# An antibody Fv against a heavy metal-binding domain-containing protein

The starting design is an antibody Fv that lies across a helix and the neighbouring strands and loops of a heavy metal-binding domain-containing protein from Leadbettera azotonutricia. Every structure and outcome here is computed, and none comes from a measurement.

Target sequence: MTILGSVQCNFYSMTYLGAGRISRANKQQAYIELMKEANKMYEGNFDIRNITIAHVGINVEHGNEFTANGAVVLAKNSGGSN

Starting design: VH: EVQLVESGGGLVQPGRSLRLSCAASGFTFSSYDMHWARQVPGKGLEWVSGIGKYGDDIEYADSVKGRFAMSRDNAKNSLYLEMNSLRTEDTALYYCAKVEINYDEGYTEYMDVWGQGTTVTVSS VL: DIQMTQSPSSLSASVGDRVTITCRASQSVGYFLSWYQQKPGKAPKLLINSNGTLQSGVPPWFSGSGSGTDFTLTISSLQPEDFATYYCQQDLFNPWTFGQGTKVEIK

Predicted structure:
């Protein structure tokens, strides 16, 4: 596994299960937002591994705030010659 | 030993209702998310619904949304699926499954233990 | 919904053969993909979880690889007990979708 770097994002969600729990909606949104940030910084085939997600606050106007982090890794060619 | 036993299947006419149950034993039921999946005989698997360990975070496949209601009773170690407005395409073997979550890998989820299923037949 | 397409839909193989089954997602699902085995009349059995780890009791001749849109289940030396139907499933995007299955039959 070749690590190219790291990526971080913050996002807001109306979905929060409480007590630090991460919902399926939070998981999905974190991946989408991390990919958006990684696409600004990296070219070619990459993936994001070691994703972590944390609830970091409540905003009266925007709802629950989350932070997500991940390792950007070089994606292996999909079978290369295939 | 972890065991899941589904019940409540049967033969019903289109438009009618059934309630499926899943009895859990051998693990702390209230600590795990649970799913329903189904399989038409000779066909593939279809995820139906999921529920969080506290009875929240409930999700449904589009094909059943608005007609099926999933719930759980942690005091009774039981999972339920209320199936309303049944259609012939709901005919399937219905499984309940215990969900494992890997918090170290972005909350990846997988169904590590399945029941043996209960058959629902919707026919005129 | 994310479409998961398995190839081939079925295959015939002999004991000792190397078998490769592919699963392709209609959009990237990262590494959020698991493999299940189902024998006739039995419930599905988890083989490989989303992080690529073999489940306890799964033989070492099973392996999973890939990420993003293209995934592979490999059976390095097919055994008599491995004749079954295999399914992939993604767990990133709701609804969690299965592939249509790959039936591995005795030749």
């Amino acid at each position: 596994m070749t690590i190219l770097g790291s990526v971080q994002c913050n996002f807001y969600s109306m979905t929060y299960l409480g007590a630090g729990r991460i919902s399926r909606a939070n998981k999905q949104q974190a991946y989408i937002e991390l990919m958006k940030e990684a696409n600004k910084m990296y070219e070619g085939n990459f993936d994001i591994r070691n994703i972590t997600i944390a609830h970091v606050g409540i905003n009266v106007e925007h709802g629950n705030e989350f932070t997500a982090n991940g390792a950007v890794v070089l994606a292996k060619n999909s079978g290369g010659s295939n | 030993e972890v065991q899941l036993v589904e019940s409540g299947g049967g033969l019903v006419q289109p438009g009618r209702s059934l309630r499926l149950s899943c009895a859990a034993s051998g693990f702390t039921f209230s600590s795990y998310d649970m799913h329903w999946a189904r399989q038409v005989p000779g066909k593939g698997l279809e995820w139906v619904s999921g529920i969080g360990k506290y009875g929240d975070d409930i999700e449904y496949a589009d094909s059943v949304k608005g007609r099926f209601a999933m719930s759980r009773d942690n005091a009774k170690n039981s999972l339920y699926l209320e199936m309303n407005s049944l259609r012939t395409e709901d005919t399937a073997l219905y499984y309940c499954a215990k969900v494992e979550i890997n918090y170290d890998e972005g909350y990846t989820e997988y169904m590590d233990v399945w029941g043996q299923g209960t058959t629902v037949t919707v026919s005129s | 919904d994310i479409q998961m397409t398995q190839s081939p839909s079925s295959l015939s193989a002999s004991v000792g053969d190397r078998v490769t089954i592919t699963c392709r997602a209609s959009q990237s699902v990262g590494y959020f993909l698991s493999w299940y085995q189902q024998k006739p009349g039995k419930a599905p059995k988890l083989l490989i979880n989303s992080n690529g780890t073999l489940q306890s009791g799964v033989p070492p001749w099973f392996s999973g690889s890939g990420s993003g849109t293209d995934f592979t289940l490999t059976i390095s030396s097919l055994q008599p007990e491995d004749f079954a139907t295999y399914y992939c499933q993604q767990d990133l995007f709701n609804p969690w979708t299965f592939g249509q299955g790959t039936k591995v039959e005795i030749k």

Binder residues carry H: or L: for the heavy or light chain, and target residues have no prefix. Numbering runs sequentially along each chain.

The Fv meets a basic surface with acidic side chains. H:D56 pairs with R21, while H:D33, H:D57 and H:E109 surround R24. H:E109 and L:D91 pair with K27, and H:E105 with R49. Among the packing contacts, H:Y107 rests against I22, K27 and I53, and L:F32, L:L92 and L:F93 cover the helix from K27 to I32. Each new design is compared with its parent, the best design so far.

## The helix face and the rim around R21

The first design combines L:G52D in CDR-L2 with L:F93W in CDR-L3, and predicted affinity increases. The glycine makes no lasting contact, whereas the aspartate forms a salt bridge with R49. The tryptophan covers Q28 and I32 as the phenylalanine does, with a broader ring, and neighbouring L:L92 gains packing and a backbone hydrogen bond with Q28. Either charge pairing or fuller coverage of the helix could be responsible. Both changes are carried forward.

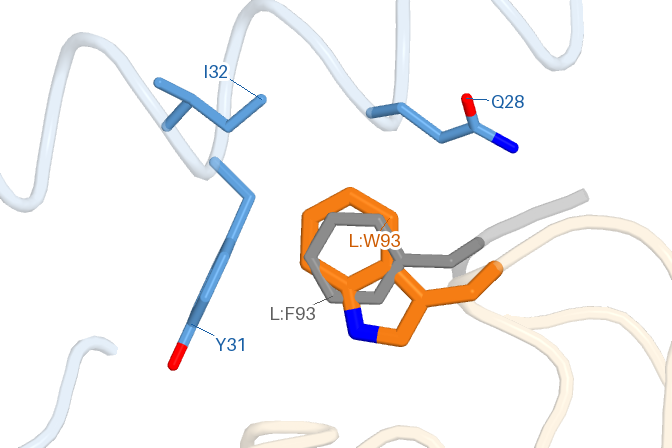
L:F93W beside Q28, Y31 and I32, with the old side chain in gray, the new one in orange and target residues in blue. In every panel, a dashed line is a polar contact in that particular model; only those that persist from model to model count as bonds in the text.

With H:Y54E in CDR-H2 and L:W93Y, predicted affinity is essentially unchanged. The glutamate still lies against R21 and adds a salt bridge to it. The tyrosine keeps the contacts with Q28 and I32, although L:L92 loses its hydrogen bond to Q28. Both positions may be tolerant, or a gain may cancel a loss. The parent stays.

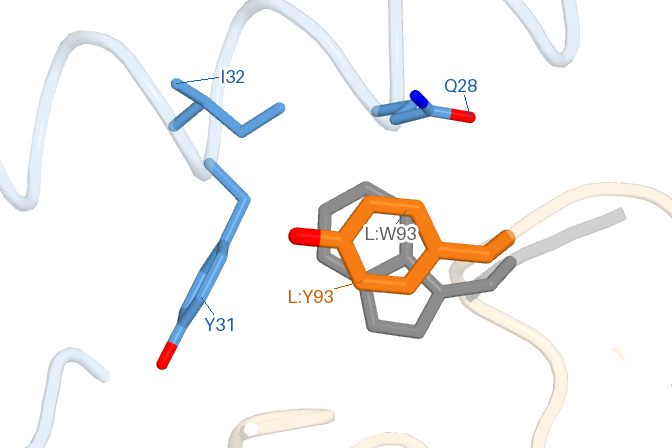
L:W93Y with target residues Q28, Y31 and I32.

## CDR-H3 along R49 to I51

Pairing H:E105A in CDR-H3 with L:D52S decreases predicted affinity. In the parent, both acids form salt bridges with R49, and H:E105 also hydrogen-bonds to the side chain and backbone of N50. Alanine keeps none of this, and serine only grazes R49. Leaving the arginine without either acidic partner is the likely cost.

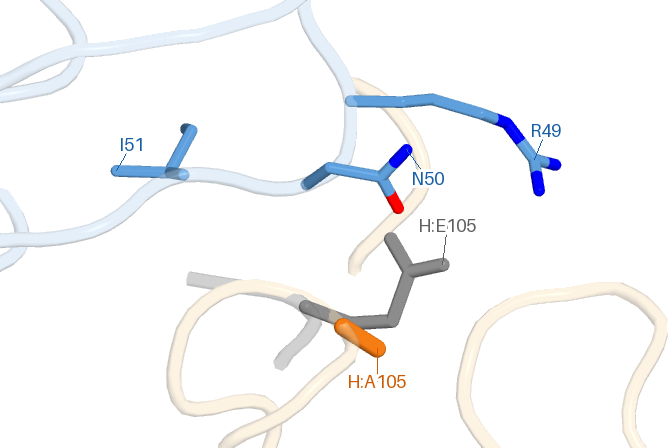
H:E105A near R49, N50 and I51.

The next design makes H:G106N and H:T108M, both in CDR-H3, and its predicted affinity decreases. H:G106 forms a backbone-to-backbone hydrogen bond with I51, which asparagine replaces with bonds to the backbone of N50 and I51. Methionine gives up the threonine's marginal contact with K27 and finds no stable partner. Glycine may suit the close approach of the two main chains, though this pair does not isolate it.

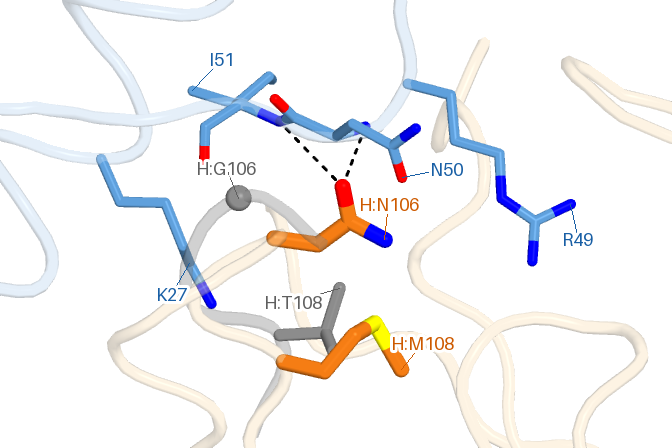
H:G106N and H:T108M with K27, R49, N50 and I51.

## Around the target's Y31 and R49

When H:Y54I is joined by L:G30Y in CDR-L1, predicted affinity decreases sharply. Isoleucine preserves the packing against R21. L:G30 only skims Y31 and D47, while the new tyrosine presses against Y31 and M35, and L:L92 loses its own contact with Y31. The added ring may disturb the way the light chain seats on the helix, so new packing need not be a gain.

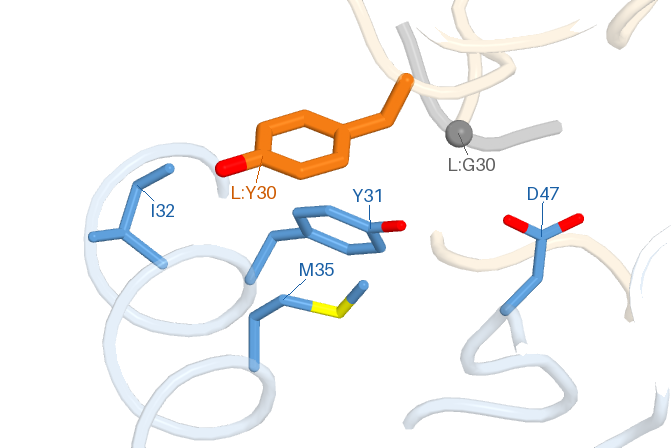
L:G30Y among Y31, I32, M35 and D47.

H:E105Q together with L:L92I in CDR-L3 leaves predicted affinity about level. Glutamine loses the salt bridge and hydrogen bonds, and just brushes R49 and N50. Isoleucine drops the backbone bond to Q28 but extends its packing from Q28 and Y31 to K27. The loss of H:E105 may be bearable because L:D52 remains to pair with R49, or the extra packing may compensate. Neither change is kept.

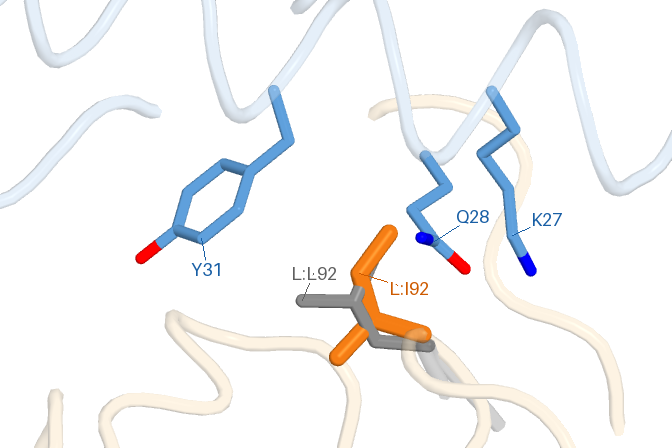
L:L92I beside K27, Q28 and Y31.

For H:E105W with L:D52Q, the result is a decrease in predicted affinity. Tryptophan makes only glancing contact with N50, I51 and T52, and glutamine does little more with M1 and R49. Both salt bridges to R49 are gone again, and neither bulk nor a neutral amide seems to stand in for charge.

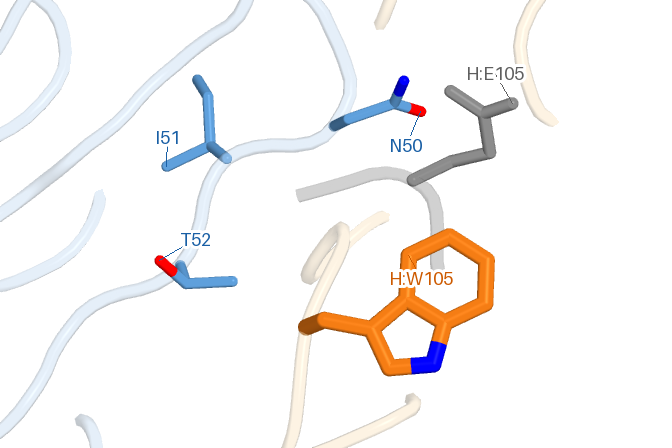
H:E105W near N50, I51 and T52, with the old binder laid onto the new pose.

## The I22 patch and the flanking loops

A design carrying H:D56T in CDR-H2 and H:Y107F in CDR-H3 shows decreased predicted affinity. Phenylalanine loses the tyrosine's contact with T52 but retains I22, I53 and the backbone hydrogen bond to K27. Threonine gives up the salt bridge to R21, and adjacent H:D57 loses its salt bridge and backbone bond to R24. The lost charge pairs look like the larger disturbance.

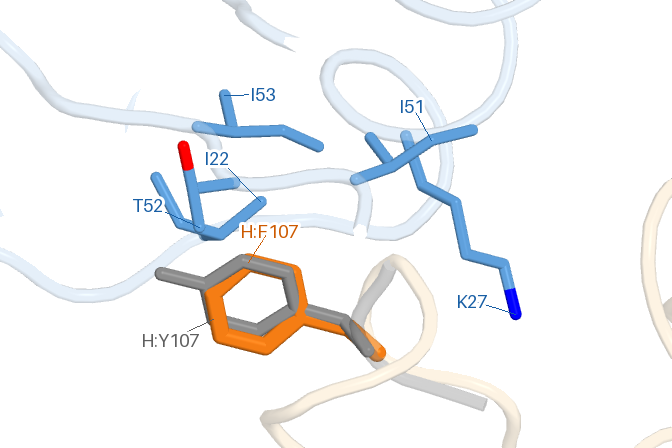
H:Y107F with I22, K27 and I51 to I53.

H:D104R in CDR-H3 and L:G30K together bring a large decrease in predicted affinity. In the parent, the backbone of H:D104 hydrogen-bonds to N50, and L:G30 lies just within reach of Y31 and D47. The new complex cannot be placed reliably, so its contacts offer no explanation. Adding positive charge against a basic surface is a plausible cause, as is putting a long side chain in place of L:G30.

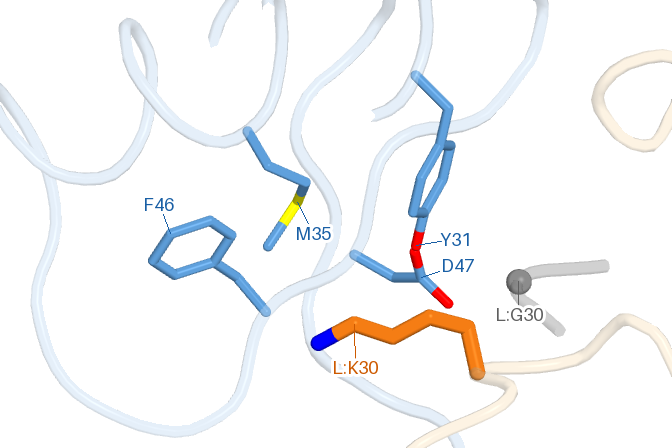
L:G30K with target residues Y31, M35, F46 and D47.

Combining H:Y103S in CDR-H3 with L:L92I makes no appreciable difference to predicted affinity. Tyrosine and serine alike are peripheral, scarcely reaching I51. Isoleucine again trades the backbone bond to Q28 for packing that includes K27. Its appearance in two neutral designs suggests that either aliphatic side chain serves here. The parent is retained.

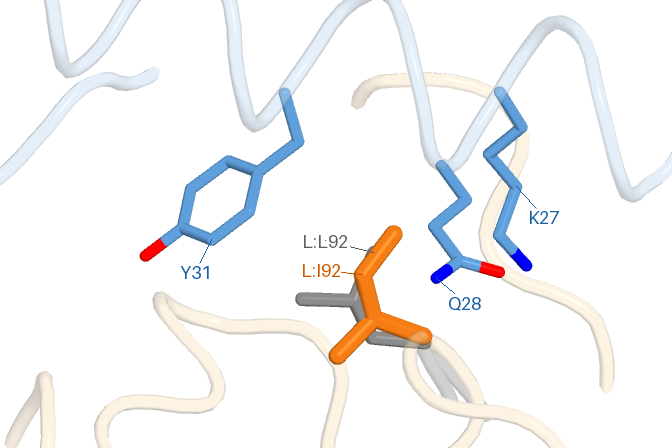
L:L92I against the helix residues K27, Q28 and Y31.

With H:G52Y in CDR-H2 and H:Y107Q, predicted affinity decreases. The new tyrosine lies against R21, which the glycine hardly reaches, but H:Y54 loses that arginine and H:D57 loses its bonds to R24. Glutamine keeps I22 and K27 and adds a hydrogen bond to the I22 backbone, while letting go of T52 and I53. Crowding within CDR-H2 may cost more than the new contacts return.

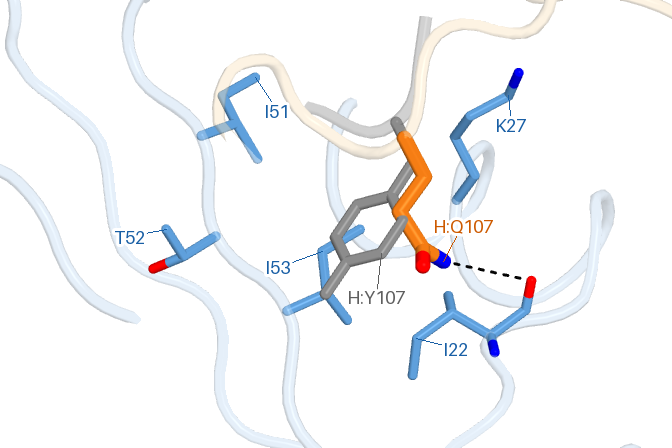
H:Y107Q with I22, K27 and I51 to I53.

Another design pairs H:D56S with H:Y107F, and predicted affinity decreases here too. Phenylalanine behaves as before, and serine, like threonine, fails to hold R21. This time H:D57 keeps its bonds to R24, which points toward the H:D56 salt bridge as valuable in itself. Both designs contain H:Y107F, however, so its share remains unresolved.

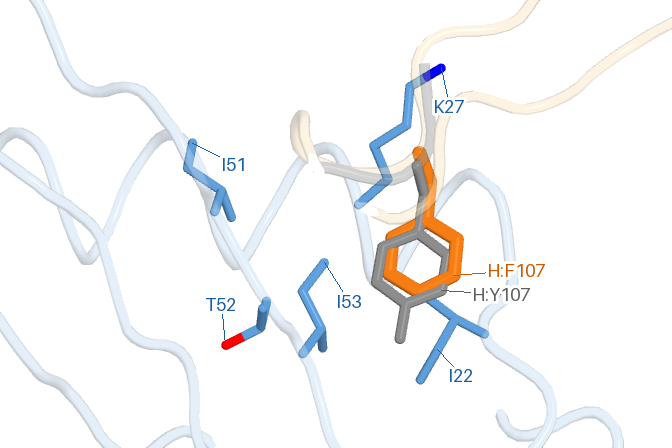
H:Y107F beside I22, K27, T52 and I53.

Introducing H:Y103K and H:Y107R leaves predicted affinity much as it is. Lysine stays at the margin near I51 and T52. Arginine loses the packing with T52 and I53 but maintains I22 and the backbone bond to K27. An aromatic ring at H:107 therefore looks dispensable, and positive charge appears tolerable in some parts of this loop. The changes are not carried forward.

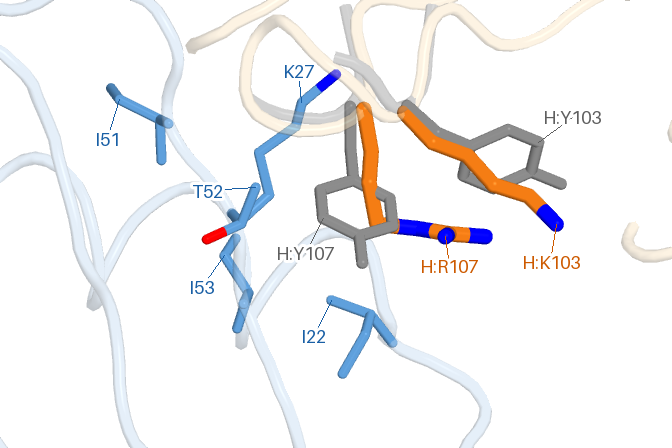
H:Y107R and H:Y103K with I22, K27 and I51 to I53.

## R24, Q28 and the D47 strand

L:N51A in CDR-L2 and L:N94D in CDR-L3 together increase predicted affinity. Neither residue at L:51 has a persistent target contact. At L:94, a faint contact with Q28 becomes a hydrogen bond, plausibly because a carboxylate is the stronger acceptor. Meanwhile H:E109 loses its salt bridge to R24. The aspartate is the more visible explanation, but an indirect effect of the alanine is possible. This design becomes the parent.

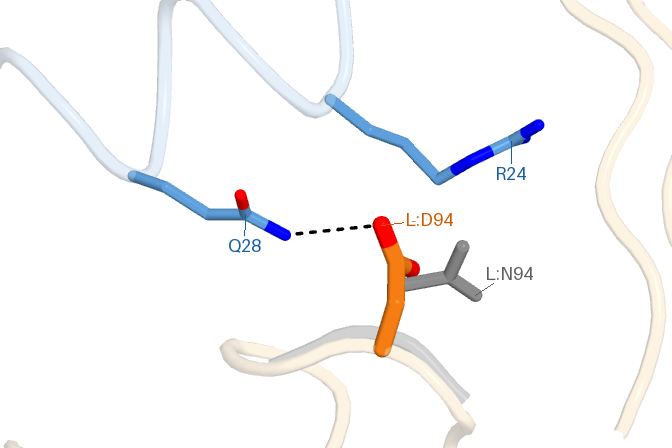
L:N94D beside R24 and Q28.

On this parent, H:E105H with L:Y31W in CDR-L1 gives a decrease in predicted affinity. Histidine hydrogen-bonds to R49 but loses the salt bridge and the bonds to N50. The binder's tyrosine lies across D47, I48, R49 and V73. Tryptophan keeps all but I48, and framework residue L:S67 comes away from D47. Weaker polar bonding and a poorer fit on the strand could both contribute, and the parent stays.

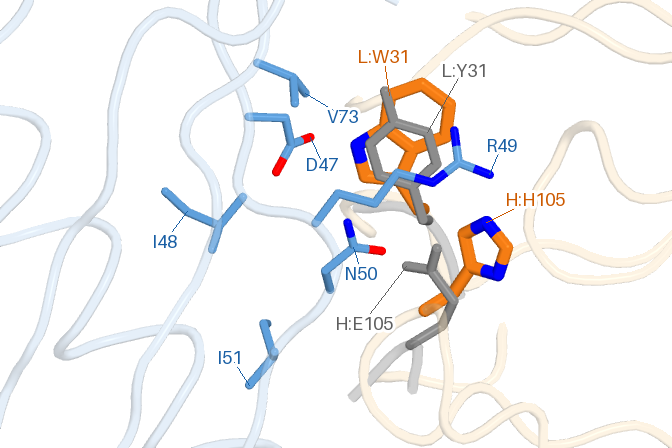
L:Y31W and H:E105H with D47 to I51 and V73.

When H:E59D in CDR-H2 accompanies H:Y107A, predicted affinity increases. The glutamate simply rests against R24, whereas the shorter aspartate also forms a salt bridge, apparently placing the same charge more favorably. Alanine gives up the tyrosine's packing and hydrogen bond with I53, yet retains I22 and the backbone bond to K27. H:D57 loses its backbone bond to R24. The new salt bridge is a likely contributor, though the smaller side chain at H:107 may also help. Both changes are kept.

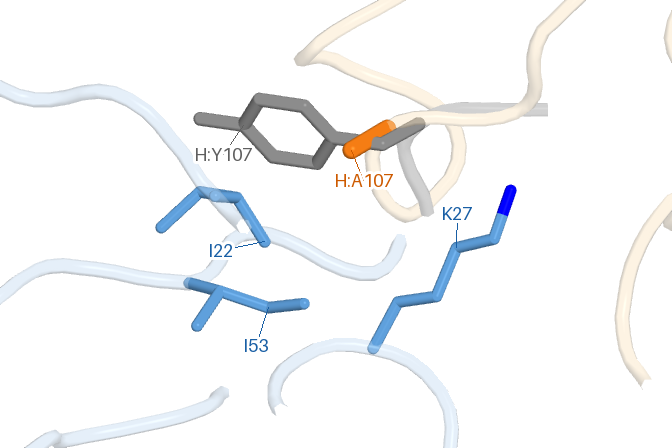
H:Y107A with I22, K27 and I53.

## The whole interface

The best design carries H:E59D, H:Y107A, L:N51A, L:G52D, L:F93W and L:N94D. Its predicted affinity is far higher than that of the starting design, and its interface is modelled with confidence.

Final design: VH: EVQLVESGGGLVQPGRSLRLSCAASGFTFSSYDMHWARQVPGKGLEWVSGIGKYGDDIDYADSVKGRFAMSRDNAKNSLYLEMNSLRTEDTALYYCAKVEINYDEGATEYMDVWGQGTTVTVSS VL: DIQMTQSPSSLSASVGDRVTITCRASQSVGYFLSWYQQKPGKAPKLLINSADTLQSGVPPWFSGSGSGTDFTLTISSLQPEDFATYYCQQDLWDPWTFGQGTKVEIK

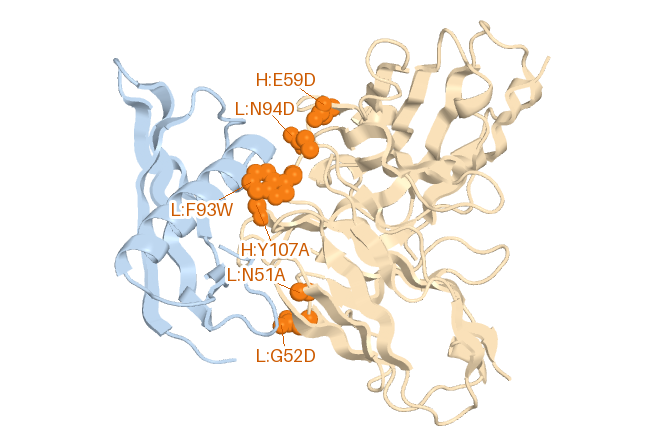
The final complex, with the target in pale blue, the binder in pale orange and side chains that differ from the start as orange spheres.

Above all, the predictions favor well-placed acids facing the target's basic residues. H:D56 pairs with R21; H:D57, H:D59 and, in the final model, L:D94 pair with R24; H:E109 and L:D91 hold K27; and H:E105 and L:D52 share R49.

Around these charges, they favor an aromatic ring at L:93 over Q28 and I32, leucine or isoleucine at L:92 on the helix, and tyrosine at L:31 on the D47 strand. H:107 keeps its I22 contact and its backbone bond to K27 with every side chain tried, and alanine is enough. Glycine appears to suit H:106, where the main chains meet.

The predictions disfavor removing both acids from R49, replacing H:D56 with a small neutral residue, and putting large side chains at L:G30 or H:G52. Because every change comes paired with another, these preferences for individual positions remain inferences.